The target is an acyl carrier protein from Hyphomicrobiales: MQLYNIIGKVLGVDPATLSEDSNAQNTPKWDSLRHIEVVFAMESAFHVRFTMPEIASLRNLGDIRKLLLSKNVRLNEPENQRRVA

The starting antibody Fv, numbered sequentially along each chain, is: VH: QVQLQESGPGLVKPSETLSLTCTVSGYSILSDYFWGWIRQPPGKGLEWIGSILLEEFISYNPSLKTRVTISVDTSKNQFSLKLSSVTAADTAVYYCARTGIAYDGGRAYATDAGAIWGQGTMVTVSS VL: QSALTQPPSASGSPGQSVTISCTGTSSDVGNLDYVSWYQQHPGKAPKLMIYEVSKRPSGVPDRFSGSKSGNTASLTVSGLQAEDEADYYCSSYLEGARQVFGGGTKLTVL

Predicted structure:
Amino acid sequence: MQLYNIIGKVLGVDPATLSEDSNAQNTPKWDSLRHIEVVFAMESAFHVRFTMPEIASLRNLGDIRKLLLSKNVRLNEPENQRRVA
Amino acid sequence: QVQLQESGPGLVKPSETLSLTCTVSGYSILSDYFWGWIRQPPGKGLEWIGSILLEEFISYNPSLKTRVTISVDTSKNQFSLKLSSVTAADTAVYYCARTGIAYDGGRAYATDAGAIWGQGTMVTVSS
Amino acid sequence: QSALTQPPSASGSPGQSVTISCTGTSSDVGNLDYVSWYQQHPGKAPKLMIYEVSKRPSGVPDRFSGSKSGNTASLTVSGLQAEDEADYYCSSYLEGARQVFGGGTKLTVL
């Protein structure tokens, strides 16, 4: 998953260990400094900007996905794998 | 304009807790800046005490770590310093400061880009 | 002791240049670019003169410049003026948002 690969790289963890519930309390190395790094990686990768209230409200990886979706970022559809029915 | 102002007692008795507050005006403390404390004993150099980011990431000078607590009150747009068990060696001018964040190679570092210092407040530890 | 080494004093005559050194290790100066320089007049708060090795904040004259080579950062003050007489501190930001300072250099304008 594109989102998990970016976050895994920033945190220095295997993306396969991440889930929608991953957060600072259950993921090694995810302190608020790394949290800021994740946010800036998202802004850079997806060409969006987050406000500080939005950043502070993120409780887990799933919230990051929801915020990106609210900014019209497309996350779940690899272009080269789409099949015509 | 963004301003930082230290406040608190100028005199603290030995063995008690030094407590200071920094009031931030013109900018939200819930932001992508580090908020920190630096001190300078009379006639001596500067010593960083600690910094806080987003209420949660706290970094302390190892030499003070066992005695220091930094905290944030977002409702008042303030951050605070508590230094316990003070002695005469803790007599100093105390500054609060905002420091920036720089991004390099996918990592965040503190930087003085956008740095702002308070005016400082003298704290004397004496009976 | 301070984490960064500065000479305790430096001097120069008006119109000359003086360079103040700040020596650390690869982990605080050599491999990172977050060195700052502060000027402090007696009884005053420190004033930021240089950040990120060589950048000047708005309002700082271009006769103040910074550089780094190996594990040593340098502040150069050219065209010395009487008002440049002050204490100068270097600092570096380290991993984990830690900050360390040099011991300070007293600059005298002769």

All structures here are computer models, and every effect on binding is predicted from their interfaces rather than measured.

Q: What happens with valine in place of VH Asp32 and phenylalanine in place of VH Ala108?

A: The mutant ranks worse than the start and cannot be placed reliably. Originally, VH Asp32 rests on target Met52, while VH Ala108 fits against target Leu33 and Glu37, hydrogen-bonding to the latter through its backbone. A ring may be too bulky there.

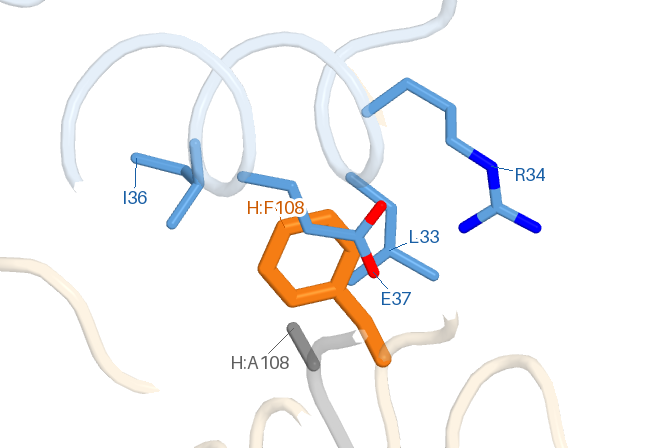
Phenylalanine (new, orange) in place of VH Ala108 (old, gray), overlaid on the earlier pose near target Leu33 and Glu37 (blue). Only one of the repeated predictions is pictured each time, with dashes for its possible hydrogen bonds; the description keeps to bonds found in a majority of the models.

Q: What about lysine in place of VH Phe57 and tryptophan in place of VH Tyr103?

A: This also underperforms in silico, with no dependable pose. The original VH Phe57 covers target Asp31, Ser32 and Leu33, and VH Tyr103 meets target Ile36 and Phe40. Either mutation could disturb that packing.

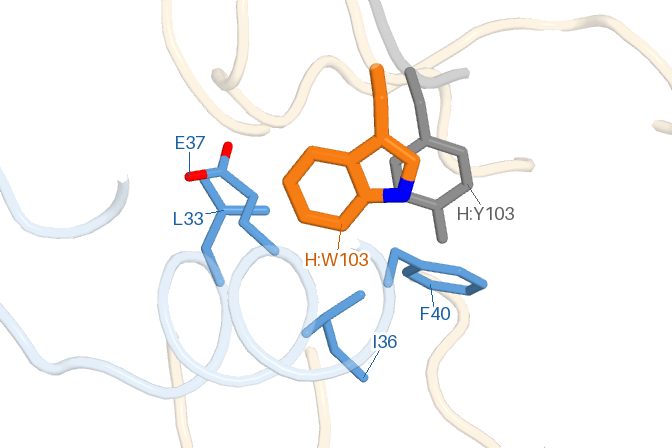
Tryptophan in place of VH Tyr103, overlaid on the earlier pose near target Ile36 and Phe40.

Q: And glutamate in place of VH Leu30, with phenylalanine in place of VH Tyr103?

A: It ranks worse, and its placement is again uncertain. VH Leu30 ordinarily touches target Ala56, whose methyl group offers a charge nothing, while VH 103 loses only a hydroxyl.

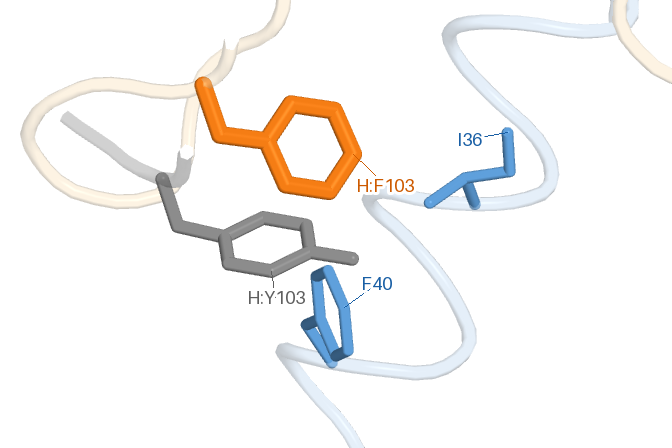
Phenylalanine in place of VH Tyr103, with target Ile36 and Phe40.

Q: How does leucine in place of VH Phe34 fare with proline in place of VH Ala110?

A: The pair outperforms the start and becomes the running best. VH Leu34 gives up the ring's contact with target Leu33 and only grazes target Ser32, but VH Pro110 now meets that leucine, which the alanine never steadily did. VH Ile101 gains target Leu33 and Ile36, and VH Leu54 trades target Met52 for Ala56. This nonpolar repacking may explain the gain.

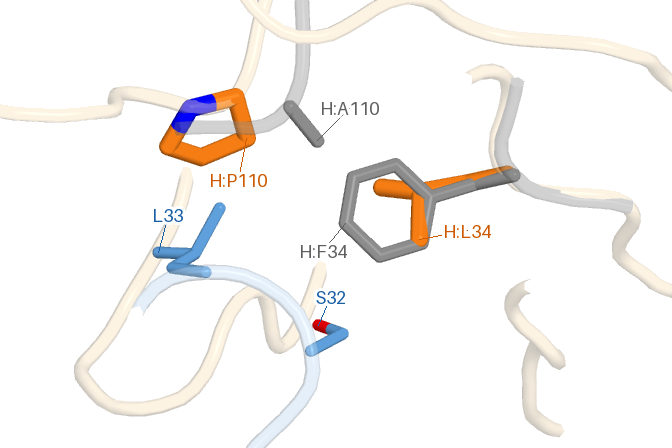
Leucine in place of VH Phe34 and proline in place of VH Ala110, with the old binder overlaid on the new pose near target Ser32 and Leu33.

Q: What comes of phenylalanine in place of VH Leu30 and tyrosine in place of VH Phe57?

A: The mutant ranks far worse than the running best. VH Phe30 adds target Pro53 to its Ala56 contact. In the running best, VH Phe57 lies against target Ala24, Asp31, Ser32 and His35; tyrosine hydrogen-bonds to His35 but loses Asp31. New contacts need not mean a better fit.

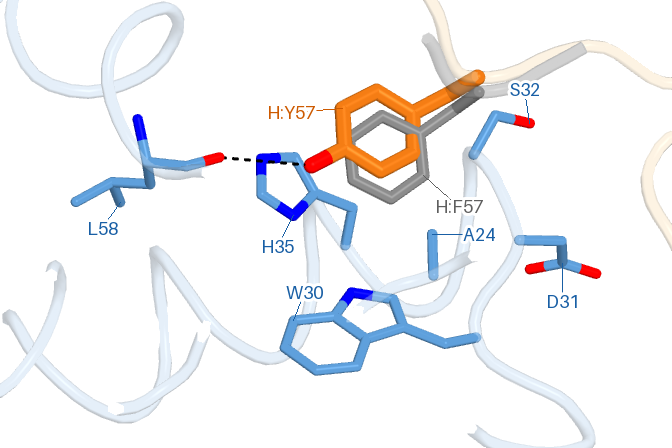
Tyrosine in place of VH Phe57, with target Ala24, Asp31, Ser32 and His35.

Q: How about threonine in place of VH Asp32 and isoleucine in place of VH Phe57?

A: This ranks better, and both mutations join the running best. VH Thr32 settles against target Ile36 and Met52, which aspartate only brushed, plausibly because an uncharged residue suits those greasy neighbors. VH Ile57 keeps the ring's partners. Nearby, VH Leu53 gains target His35, and VH Glu56 reaches target Gln25 and Arg59.

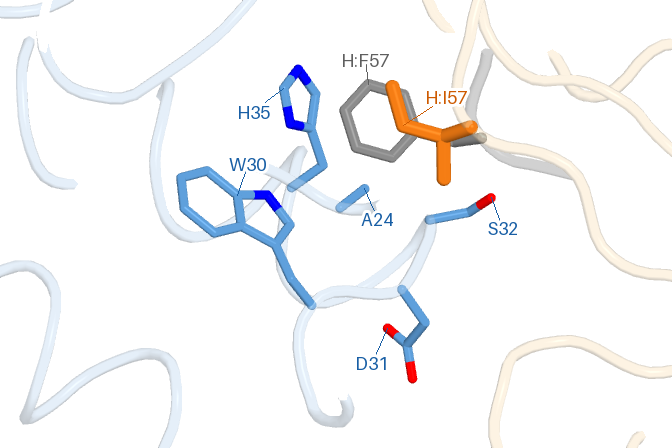
Isoleucine in place of VH Phe57, with target Ala24, Asp31, Ser32 and His35.

Q: What about serine in place of VH Thr32 and alanine in place of VH Ser59?

A: Together they underperform badly in silico. Lacking threonine's methyl group, VH Ser32 hardly reaches target Ile36 and Met52, and VH Ala59 loses a faint contact with target Ser32. Thinner packing is a likely cost.

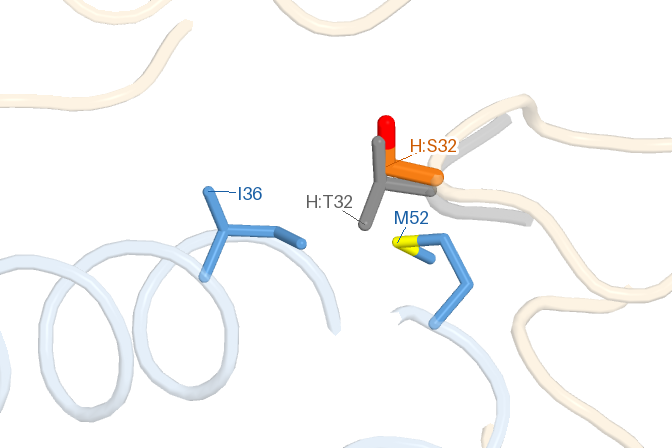
Serine in place of VH Thr32, with target Ile36 and Met52.

Q: And tyrosine in place of VH Leu30, with isoleucine in place of VH Tyr103?

A: The result ranks worse. VH Tyr30 picks up target Pro53 alongside Ala56, as phenylalanine did. VH Ile103 keeps target Phe40 but drops Glu37, which the longer tyrosine touches in the running best.

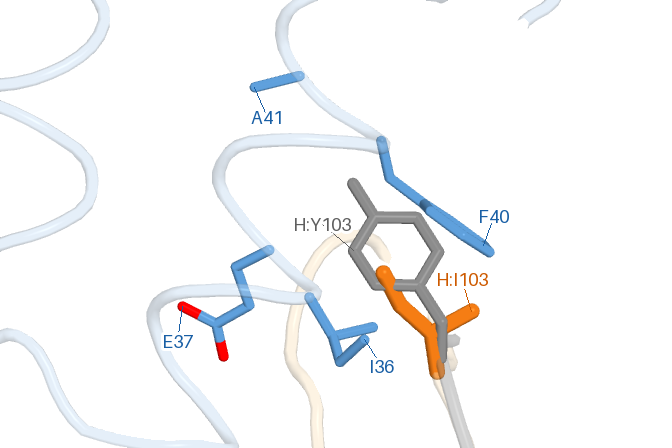
Isoleucine in place of VH Tyr103, with target Glu37 and Phe40.

Q: What follows from proline in place of VH Tyr103 and tyrosine in place of VH Arg107?

A: The mutant ranks far worse, and no trustworthy pose emerges. It removes both the ring against target Phe40 and the arginine's salt bridge to target Glu37. Proline may also distort this loop, CDR-H3.

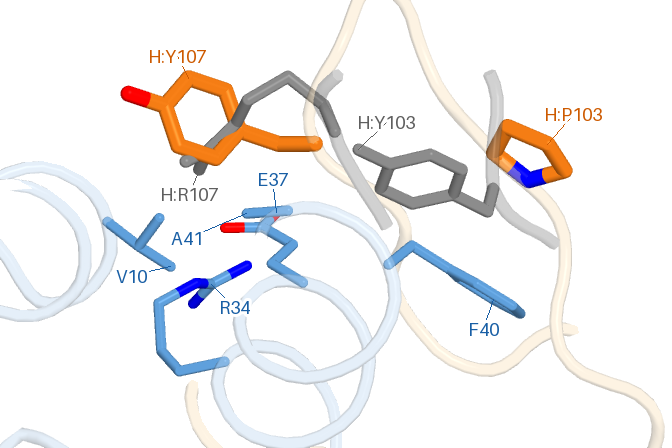
Proline in place of VH Tyr103 and tyrosine in place of VH Arg107, overlaid on the earlier pose near target Glu37 and Phe40.

Q: How does methionine in place of VH Tyr103 do with leucine in place of VH Ala108?

A: It too underperforms heavily, without a reliable placement. VH Ala108 normally nestles among target Leu33, Ile36 and Glu37. Both enlargements there leave the pose uncertain, suggesting little spare room, though each comes with another mutation.

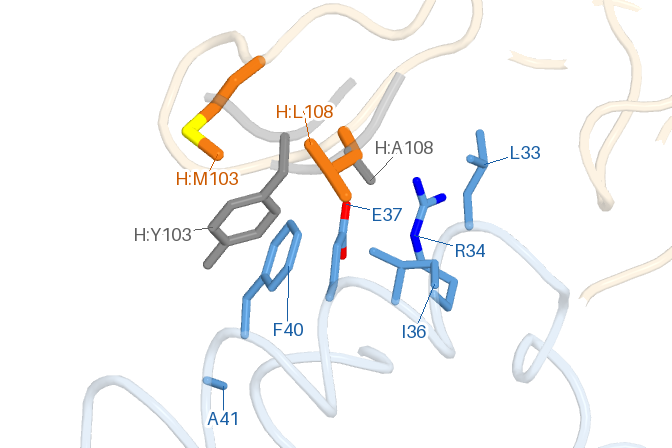
Methionine in place of VH Tyr103 and leucine in place of VH Ala108, with target Leu33, Ile36, Glu37 and Phe40.

Q: What about methionine in place of VH Glu56 and arginine in place of VH Tyr109?

A: The ranking is about unchanged, so the running best stands. VH Met56 gives up a salt bridge to target Arg59 and a backbone hydrogen bond to target Gln25, but lies along target Leu58 and Arg59, perhaps compensating. VH 109 skims target Leu33 either way.

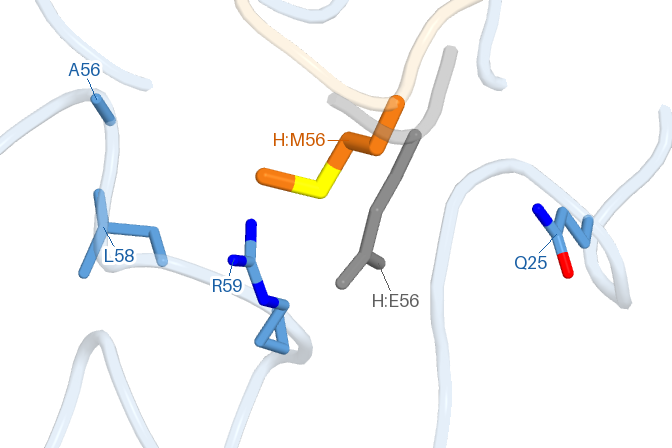
Methionine in place of VH Glu56, with target Gln25, Leu58 and Arg59.

Q: And arginine in place of VH Ser31, with proline in place of VH Arg107?

A: This ranks far worse. VH Arg31 makes fuller contact with target Met52, but VH Pro107 loses the salt bridge and scarcely reaches target Glu37. VH Ala108 gains a backbone hydrogen bond to target Arg34 while leaving Ile36, hinting at a shifted loop.

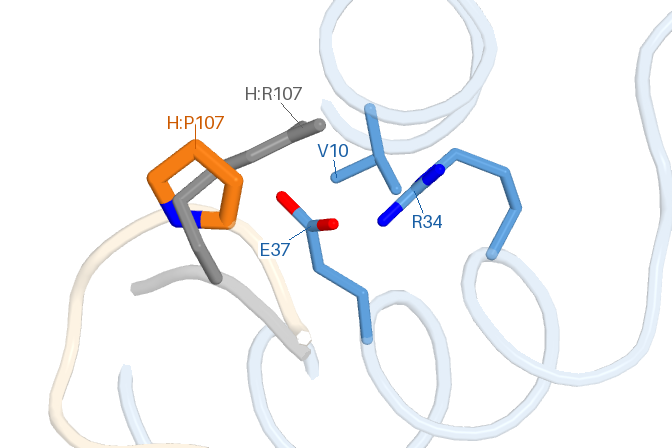
Proline in place of VH Arg107, with target Arg34 and Glu37.

Q: What happens with arginine in place of VH Ile57 and isoleucine in place of VH Gly106?

A: The pair underperforms by a wide margin. VH Arg57 hydrogen-bonds to target Ser32 and His35 but loses Asp31, and VH Leu53 slips off target His35. VH 106 only grazes target Glu37 before and after. The new bonds apparently cannot offset the disruption.

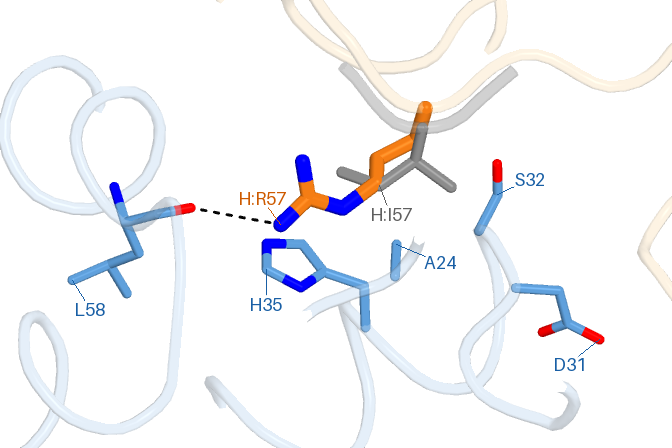
Arginine in place of VH Ile57, with target Asp31, Ser32 and His35.

Q: How about leucine in place of VH Ile57 and arginine in place of VH Tyr103?

A: The mutant ranks worse. VH Leu57 gains a backbone hydrogen bond to target Ser32 but loses Ala24 and Asp31, so shape may matter as well as greasiness. VH Arg103 keeps target Phe40 yet loses Glu37, despite its opposite charge.

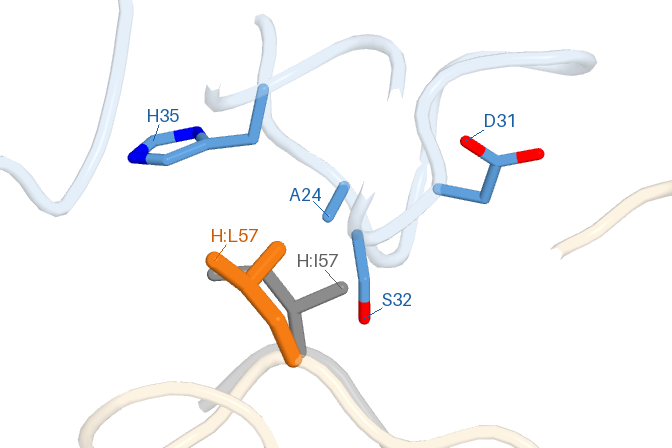
Leucine in place of VH Ile57, with target Ala24, Asp31, Ser32 and His35.

Q: What of aspartate in place of VH Ser59 and glutamine in place of VH Tyr103?

A: It ranks about level and is not carried forward. VH Asp59 turns a glancing contact with target Ser32 into hydrogen bonding, while VH Gln103 keeps target Phe40 and drops Glu37. A gain and a loss may cancel.

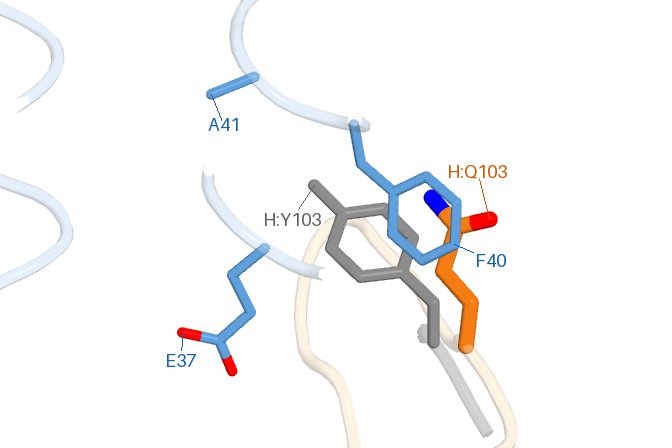
Glutamine in place of VH Tyr103, with target Glu37 and Phe40.

Q: And histidine in place of VH Ile57, with valine in place of VH Tyr109?

A: This underperforms the running best. VH His57 hydrogen-bonds to target His35 but lets go of Ala24 and Asp31. VH Val109 loses a faint touch on target Leu33, and VH Arg107 no longer packs against target Glu37.

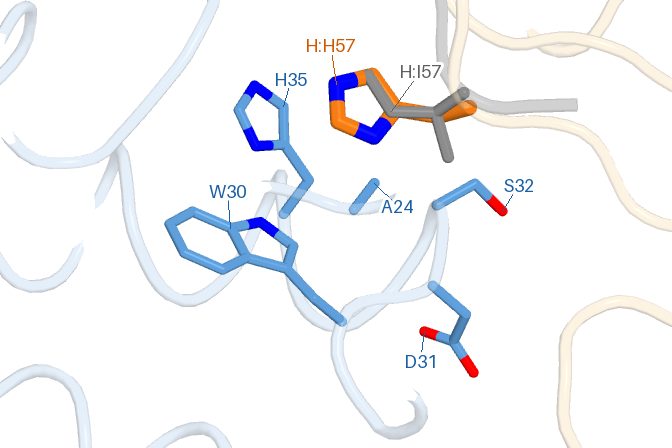
Histidine in place of VH Ile57, with target Ala24, Asp31 and His35.

Q: What comes of leucine in place of VH Thr32 and leucine in place of VH Ala102?

A: The mutant outperforms the running best in silico and replaces it. VH Leu32 keeps target Ile36 and Met52 and extends to Phe40, covering more of this hydrophobic patch. VH 102 has no stable target contact before or after, so VH 32 is the likelier, though unproven, source of the gain.

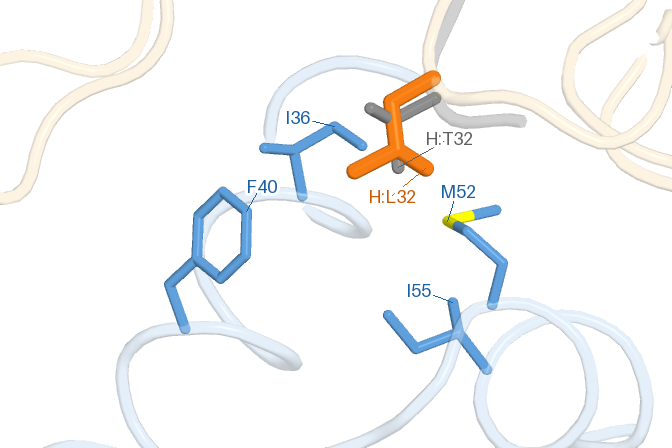
Leucine in place of VH Thr32, with target Ile36, Phe40 and Met52.

Q: What about phenylalanine in place of VH Ile57 and lysine in place of VH Arg107?

A: The ranking barely moves, and neither mutation is kept. VH Phe57 preserves isoleucine's partners, including target Asp31. VH Lys107 stays against target Glu37 without the salt bridge, suggesting that bridge is not essential.

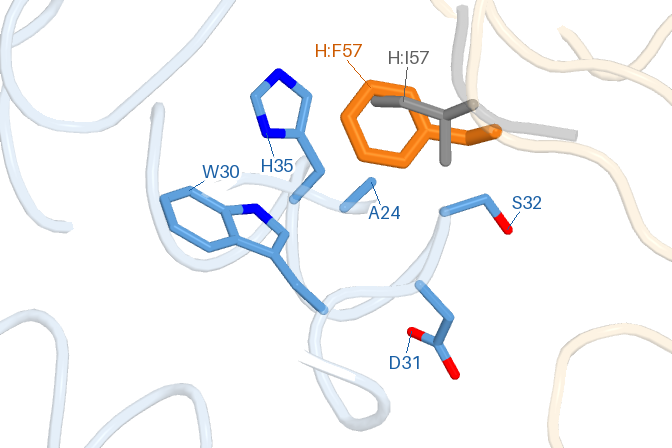
Phenylalanine in place of VH Ile57, with target Ala24, Asp31, Ser32 and His35.

The best design overall carries VH Leu32, Leu34, Ile57, Leu102 and Pro110, and ranks far better than the start, with a confidently predicted interface: VH: QVQLQESGPGLVKPSETLSLTCTVSGYSILSLYLWGWIRQPPGKGLEWIGSILLEEIISYNPSLKTRVTISVDTSKNQFSLKLSSVTAADTAVYYCARTGILYDGGRAYPTDAGAIWGQGTMVTVSS VL: QSALTQPPSASGSPGQSVTISCTGTSSDVGNLDYVSWYQQHPGKAPKLMIYEVSKRPSGVPDRFSGSKSGNTASLTVSGLQAEDEADYYCSSYLEGARQVFGGGTKLTVL

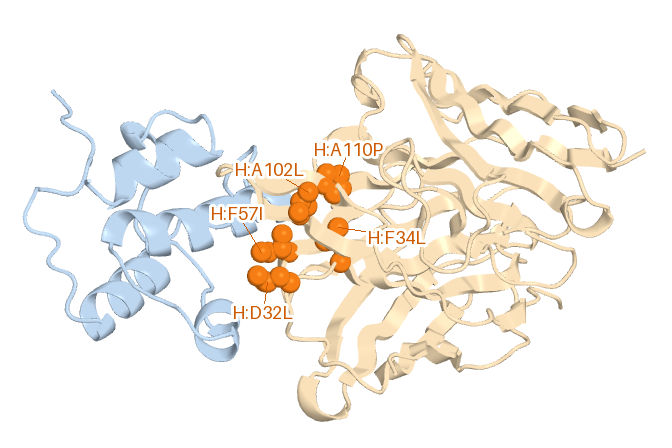
The final complex, with the target pale blue, the binder pale orange and the mutated side chains as orange spheres.

The predictions favor nonpolar cover on the target's helices. At VH 32, that means leucine spanning target Ile36, Phe40 and Met52. VH Ile101, Ala108, Pro110 and VL Ala97 surround target Leu33, while VH Leu30 and Leu54 meet target Ala56. VH 57 does best as isoleucine or phenylalanine, which keep target Asp31 along with Ala24, Ser32 and His35.

Around target Glu37, the predictions favor a small VH 108, tyrosine at VH 103 to reach Phe40 too, and a long, positive side chain at VH 107. VH Glu55 and Glu56 form salt bridges with target Arg59, though the latter appears replaceable.

Because the mutations come in pairs, the cautions are inferences: avoid bulk at VH 108, rings or glutamate at VH 30, serine at VH 32, proline or tyrosine at VH 107, and trading close packing at VH 57 for hydrogen bonds.